User: Here is the target, a DUF4274 domain-containing protein from Bacillaceae, or possibly one domain of it: MDKQNINVLEQLLYYTDKINILSHLSKMDNPLMLHFFAANYNWNNGFDIPMAILENKTCDFGTGLLMFHYADGFRMLENPNGGTDHSLEHWGYFLNKVYHKLVNKEFKSQKISFDPGLTKVQRYKLQKINPDLPELLISQSPGVVVDIPAI
And here is the starting design, a 92-residue minibinder: GIIKINLPVVVEYPDGSFRIFTKPVELPEGEDLIDDDIEEALDELGFEVIEAPVEYDDGTIIVRARDLDAPDIEVTVRITPIPPVKFRSRNQ

The two are predicted to dock like this:
Amino acid sequence: MDKQNINVLEQLLYYTDKINILSHLSKMDNPLMLHFFAANYNWNNGFDIPMAILENKTCDFGTGLLMFHYADGFRMLENPNGGTDHSLEHWGYFLNKVYHKLVNKEFKSQKISFDPGLTKVQRYKLQKINPDLPELLISQSPGVVVDIPAI
Amino acid sequence: GIIKINLPVVVEYPDGSFRIFTKPVELPEGEDLIDDDIEEALDELGFEVIEAPVEYDDGTIIVRARDLDAPDIEVTVRITPIPPVKFRSRNQ
């Protein structure tokens, strides 16, 4: 990742309003830039921006998997039959969209590897609670391992 | 040298709601996260740690804290360090 791309990501993450972030993301055709943006996104800022990343045609499977886990997809997997009250509606909607896209492999590429990083104990406990859980959600995704910059 | 890492942080409120953060933290290369790193990171997010962080056998770090914007509310913070980063508690 060159220095100019890091500066673009920094500007988008910290110095750009939401409307302009969404506009820039809709035109982005670099899957690594999407991946690194998602890896540095503060989820307390809501789910409109993550949804735009997910809907970008160049979004990689590994980026979808990253967002699933960084948005606390583990909570969804721990409670597979849990409902979502009104305060969690946007979280639940986003998580369900990325879950289905991952499970149905609706990404055009699998070139960026992401490892959810679950420990052996975490995997065991989760599989015991949710025996029907799709294994791809808790496994390292295909592709090249990349060094994710913290921005 | 100093490296910068991103910590996934989930703050759980008593009413069942939660907030999700990706918190950048600086630490010396090759060093483990320690209690002070976690306490500083949470303070920067607006949460005062009430008790020493506890690492569970699954690698999850649980922290009891107070929301500084709502000081009567105690929250449970869940931190899952991304490998290769590890946590070393004060009492090991």
């Amino acid at each position: 990742m060159d220095k100019q791309n890091i500066n673009v990501l920094e500007q988008l993450l910290y110095y750009t309003d939401k409307i302009n972030i969404l506009s820039h993301l809709s035109k982005m055709d670099n899957p690594l830039m999407l991946h690194f943006f998602a890896a540095n996104y503060n989820w307390n800022n809501g789910f409109d921006i993550p949804m735009a990343i997910l809907e970008n045609k160049t979004c990689d499977f590994g980026t979808g998997l990253l967002m699933f886990h960084y948005a606390d997809g583990f909570r969804m997997l721990e409670n597979p039959n849990g409902g979502t009250d009104h305060s969690l509606e946007h979280w639940g909607y986003f998580l369900n969209k990325v879950y289905h896209k991952l499970v149905n492999k609706e990404f055009k590429s699998q070139k960026i590897s992401f490892d959810p990083g679950l420990t052996k104990v975490q995997r065991y406990k989760l599989q015991k609670i949710n025996p029907d859980l799709p294994e791809l959600l808790i496994s390292q995704s295909p592709g090249v391992v990349v060094d994710i910059p913290a921005i | 040298g100093i490296i910068k890492i991103n910590l996934p942080v989930v703050v759980e409120y008593p009413d069942g709601s939660f907030r999700i953060f990706t918190k950048p933290v600086e630490l010396p290369e090759g060093e483990d996260l320690i209690d002070d790193d976690i306490e500083e990171a949470l303070d920067e997010l607006g949460f005062e740690v009430i008790e020493a962080p506890v690492e569970y056998d699954d690698g999850t770090i649980i922290v009891r804290a107070r929301d500084l914007d709502a000081p009567d509310i105690e929250v449970t913070v869940r931190i899952t360090p991304i490998p290769p980063v590890k946590f070393r508690s004060r009492n090991q």
Where do they meet?

Reply: The binder's first two strands lie against target residues A39 to N44, a helix bearing Y70 and A71, and nearby D72, R75, L88, W91 and A150. A binder loop reaches the target around T119 and Q122. All structures and binding changes here are computed, and no measurement confirms them.

User: What does E12D do in the binder's first strand?

Reply: It is predicted to stabilize the complex. E12 lies against the target's R75 and forms a salt bridge with it; the shorter D12 keeps the bridge without the packing. Binder I20 also loses contact with target D72, and binder T60 its hydrogen bond to target Q122, so the contacts do not explain the gain. This candidate becomes the parent, the design on which further substitutions are made.

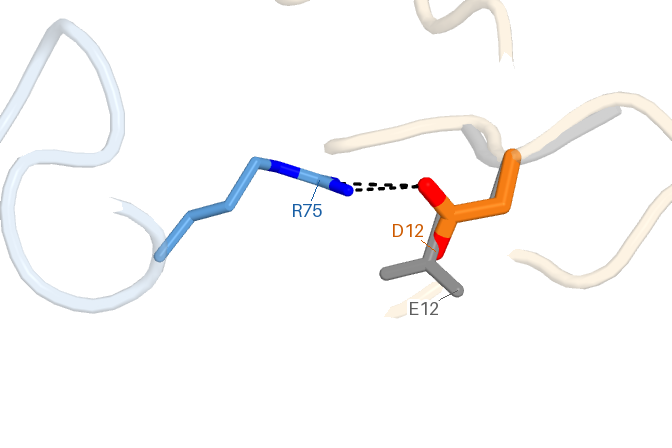
E12D beside target R75, with the old side chain gray, the new one orange and target residues blue. Dashes in these pictures mark polar contacts in a single prediction; a bond that most other predictions lack is treated as absent in the text.

User: And F18K, in the second strand?

Reply: That ranks far worse. F18 nestles against the target's R75, L88 and W91, whereas the lysine candidate cannot be placed reliably. A positive charge probably suits neither the hydrophobic residues nor the arginine.

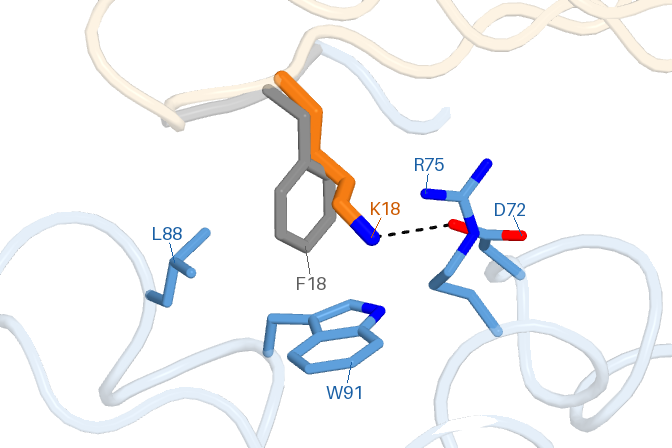
F18K with target D72, R75, L88 and W91.

User: What about D58S in the loop?

Reply: It is expected to reduce affinity. D58 forms a salt bridge with target K125, rests against V121 and Q122, and hydrogen-bonds through its backbone to T119. Serine only grazes T119. Binder T60 regains target Q122 and binder I82 meets target F114, apparently without making up the loss.

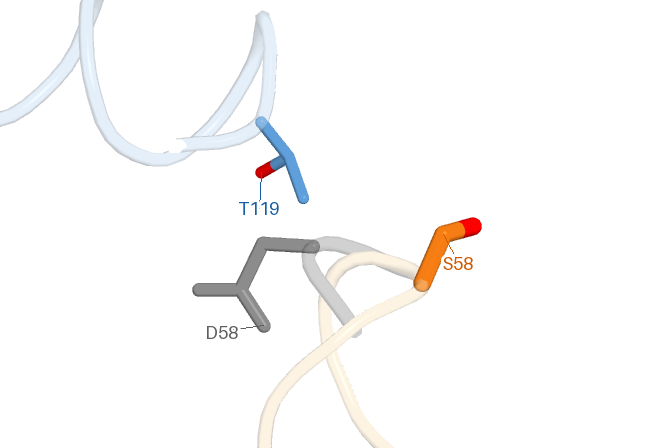
D58S near target T119, with the old binder laid onto the new pose.

User: How does N6S fare in the first strand?

Reply: It is predicted to destabilize the complex greatly. N6 hydrogen-bonds to target N40 and touches A150, while serine bonds to and leans on target Y70 instead. Binder T22 also trades its bond to the target's Y41 backbone for contact with Y70, suggesting that the strands shift.

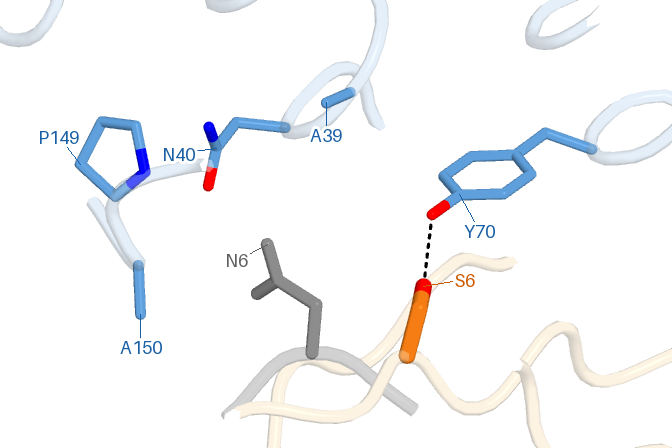
N6S with target A39, N40, Y70, P149 and A150.

User: What happens with D12G?

Reply: The candidate ranks much worse. Glycine gives up the salt bridge to target R75, and binder N6 loses target N40 and A150. The missing charge probably matters, and glycine may also loosen the strand.

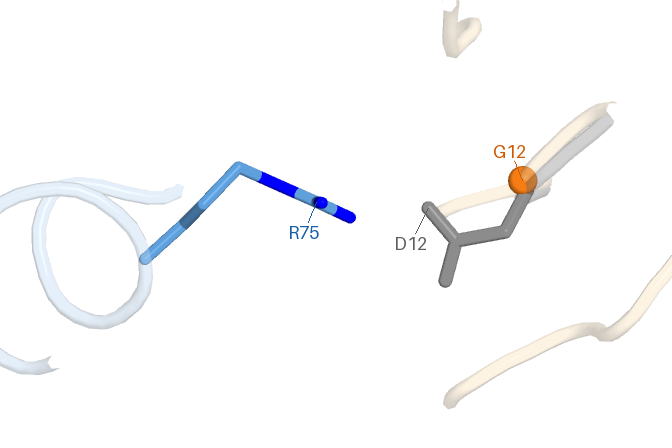
D12G beside target R75.

User: And S17A, in the second strand?

Reply: Expected affinity is essentially unchanged. Serine skims the target's S87 and L88, and alanine only S87, so the hydroxyl seems dispensable. The parent keeps S17.

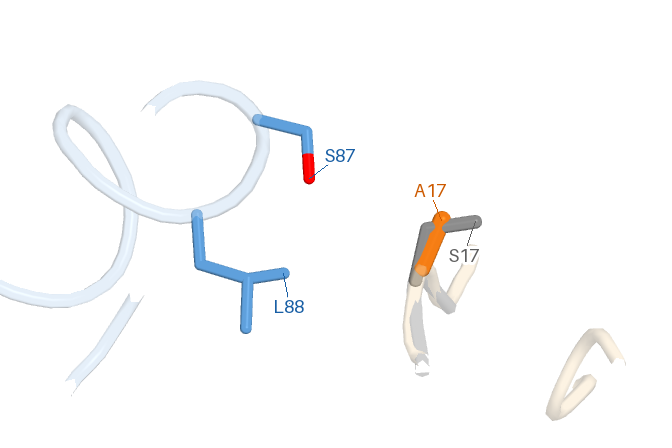
S17A near target S87 and L88.

User: What does N6D do?

Reply: A large reduction in affinity is expected. Although similar in shape to asparagine, aspartate abandons target N40 and A150 for Y70, as serine does, and binder T22 again loses the target's Y41 backbone. Asparagine's amide can donate hydrogen bonds, which a carboxylate cannot, and that may help position the strand.

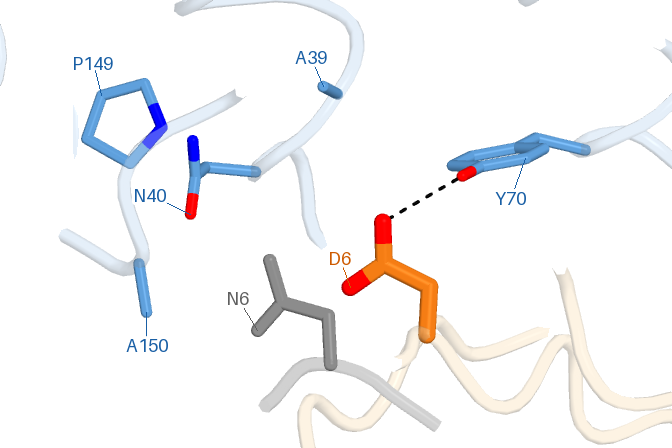
N6D with target A39, N40, Y70, P149 and A150.

User: How about F18Y?

Reply: It ranks far worse, and no dependable binding arrangement emerges. Tyrosine adds only a hydroxyl to the ring, so the space among target R75, L88 and W91 may be too tight or too nonpolar for it.

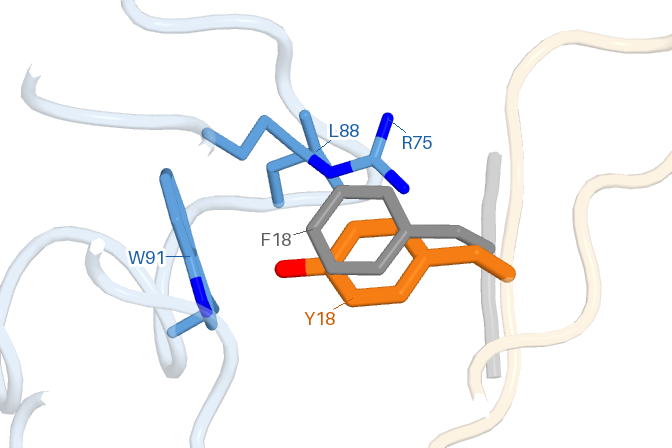
F18Y with target R75, L88 and W91.

User: And I20A, further along that strand?

Reply: This is predicted to destabilize the complex severely. I20 fits against target W43 and A71 while its backbone hydrogen-bonds to that of N44. With alanine, the binder's placement becomes uncertain. Alanine could still make the backbone bond, so the lost hydrophobic bulk is the likelier cause.

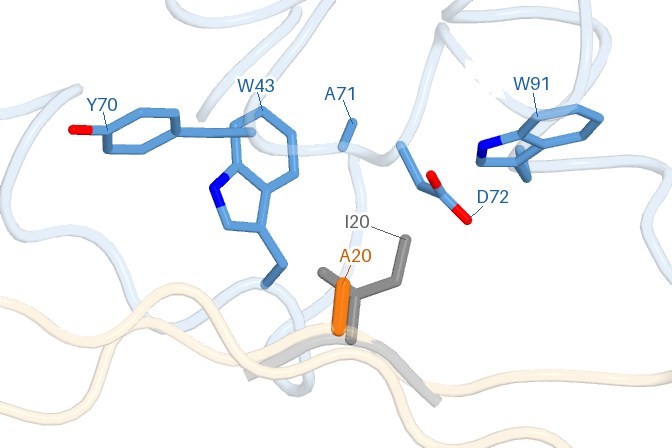
I20A with target W43, Y70, A71, D72 and W91.

User: What about Y56E in the fourth strand?

Reply: It ranks worse. Neither residue keeps in touch with the target, and binder T60 even regains its bond to target Q122. The contacts leave this unexplained, though tyrosine might support the binder's own fold.

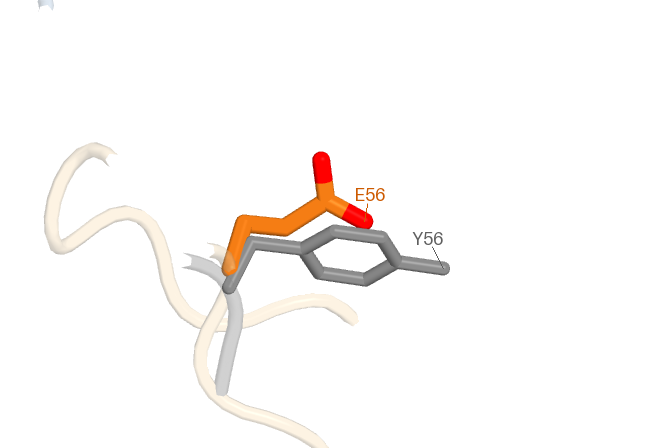
Y56E, with no target residue close enough to be drawn.

User: What does P8R do in the first strand?

Reply: It is expected to enhance affinity greatly. Proline makes no lasting target contact. Arginine hydrogen-bonds to the backbone of target H69 and Y70, lies along Y70 and forms a salt bridge with D72. Its long, positive side chain seems well matched to backbone carbonyls beside an acid.

Elsewhere, binder K4 gains target I151, and binder T22 adds a backbone bond to target N42. Binder V10 eases away from target D72, while binder D58 trades target T119 and V121 for a hydrogen bond to Q122. The parent now carries E12D and P8R.

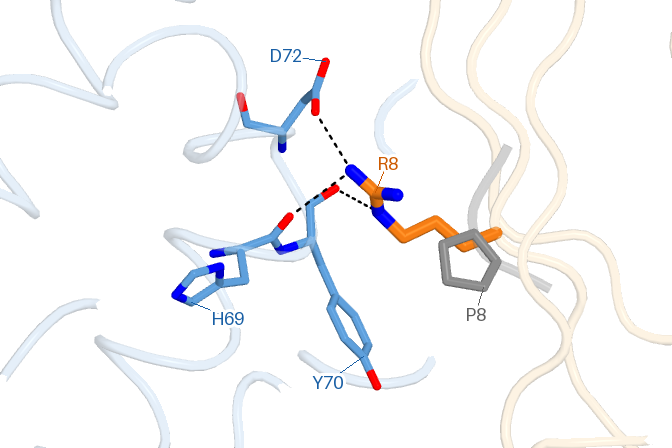
P8R with target H69, Y70 and D72.

User: And I82L in the sixth strand?

Reply: It ranks about level with the parent, which keeps I82. Both side chains rest against target Y70, so either hydrophobic shape appears to serve.

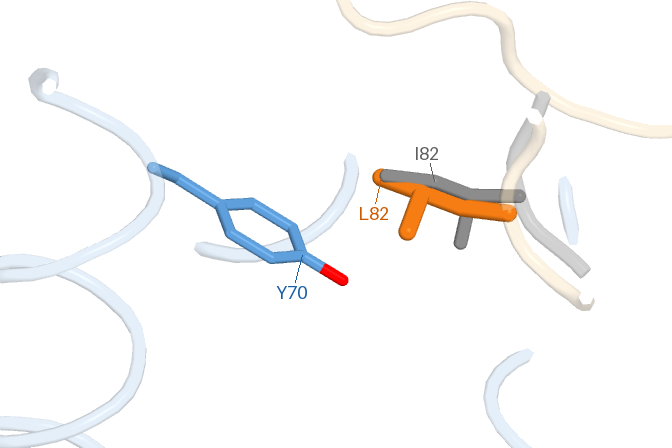
I82L beside target Y70.

User: How does F18V fare?

Reply: It is predicted to destabilize the complex. Valine touches target H86 in place of R75, L88 and W91. Binder R8 loses its bond to target H69, and binder T22 its bond to target N42. Valine costs less than lysine or tyrosine, perhaps because it is nonpolar, but it seems too small to replace the ring.

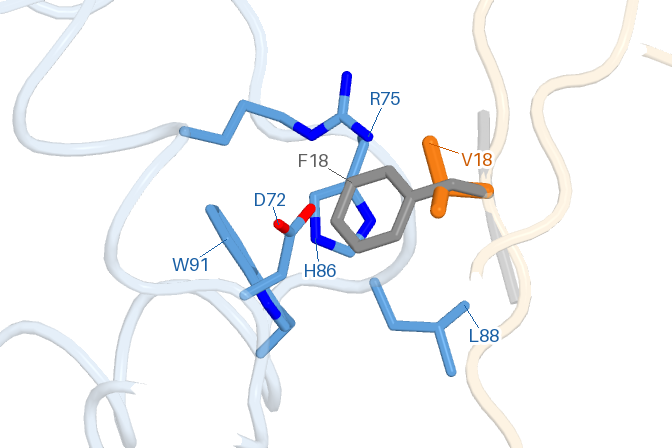
F18V with target D72, R75, H86, L88 and W91.

User: What about V10I in the first strand?

Reply: No real change in affinity is expected. Valine just brushes target D72 and R75, while isoleucine sits more firmly against D72 without evident benefit. V10 stays.

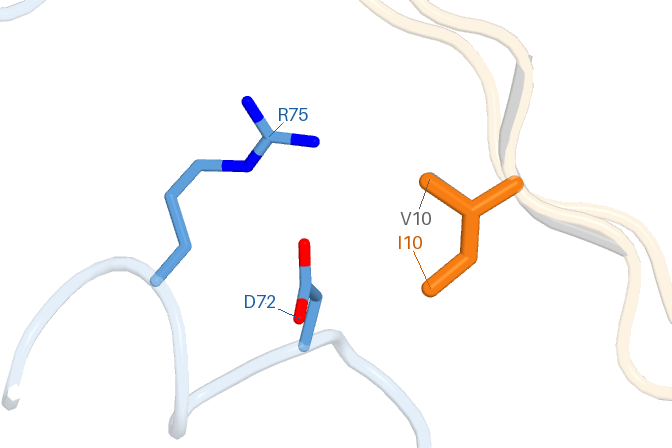
V10I near target D72 and R75.

User: And F18E?

Reply: It ranks far worse, with no trustworthy placement on the target. Glutamate could in principle pair with target R75, but it probably cannot replace the ring's hydrophobic contact with L88 and W91.

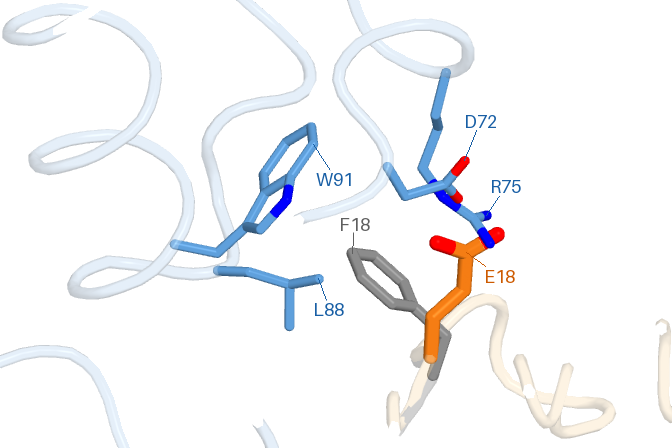
F18E laid onto the parent's pose, with target D72, R75, L88 and W91.

User: What happens with N6H?

Reply: The complex is predicted to be strongly destabilized. Histidine keeps the hydrogen bond to target N40 and the contact with A150, and also presses against N40. However, binder K4 loses target I151, and binder T22 its bond to target N42. Bonding to N40 is apparently not enough; the bulkier ring may disturb the surrounding fit.

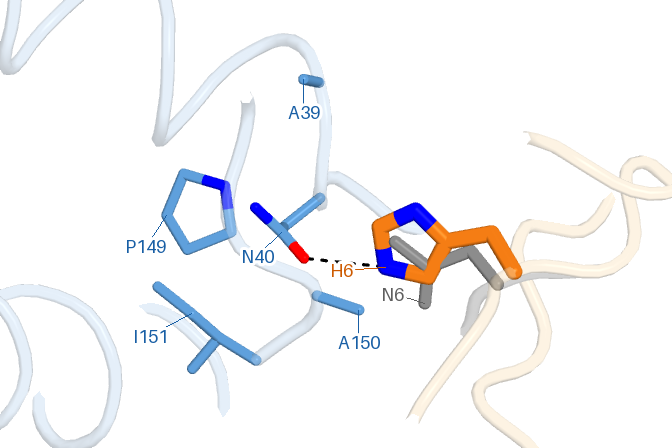
N6H with target A39, N40, P149, A150 and I151.

User: How about R19M in the second strand?

Reply: Its ranking is much the same. Arginine hydrogen-bonds to target N44 and methionine only grazes it, suggesting that this bond adds little. The parent retains R19.

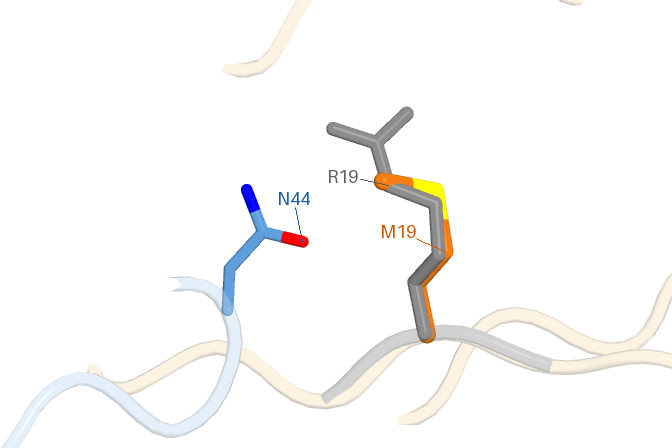
R19M beside target N44.

User: And V10G?

Reply: Affinity is expected to fall. Glycine loses valine's light touch on target D72 and R75, while the bonds from binder R8 to target H69 and binder T22 to target N42 disappear. Since valine and isoleucine rank alike, a branched side chain may matter mainly for steadying the strand.

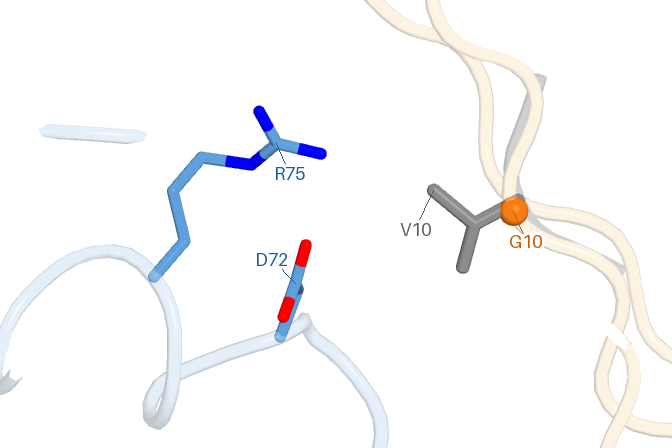
V10G near target D72 and R75.

User: Which design comes out best overall?

Reply: The one carrying E12D and P8R, which ranks far better than the start and has a confidently predicted interface: GIIKINLRVVVDYPDGSFRIFTKPVELPEGEDLIDDDIEEALDELGFEVIEAPVEYDDGTIIVRARDLDAPDIEVTVRITPIPPVKFRSRNQ

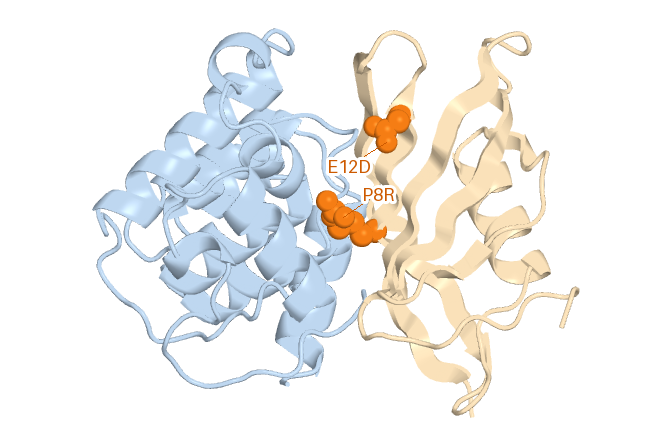
The final complex, with the target pale blue, the binder pale orange and side chains that differ from the start as orange spheres.

User: So what does this target want from a binder?

Reply: The predictions favor a hydrophobic center on the binder's second strand: F18 against target R75, L88 and W91, and I20 against target W43 and A71. Backbone bonds from binder I20 and T22 to target N44 and N42 run alongside it.

On the first strand, they favor asparagine at 6 for target N40, arginine at 8 for target H69, Y70 and D72, and a short acid at 12 for target R75. Position 10 accepts valine or isoleucine. Beyond these strands, D58 and Y56 are worth keeping, while positions 17, 19 and 82 tolerate the substitutions tried.

They disfavor charge, an added hydroxyl or a smaller side chain at 18, alanine at 20, glycine at 10 or 12, and serine, aspartate or histidine at 6.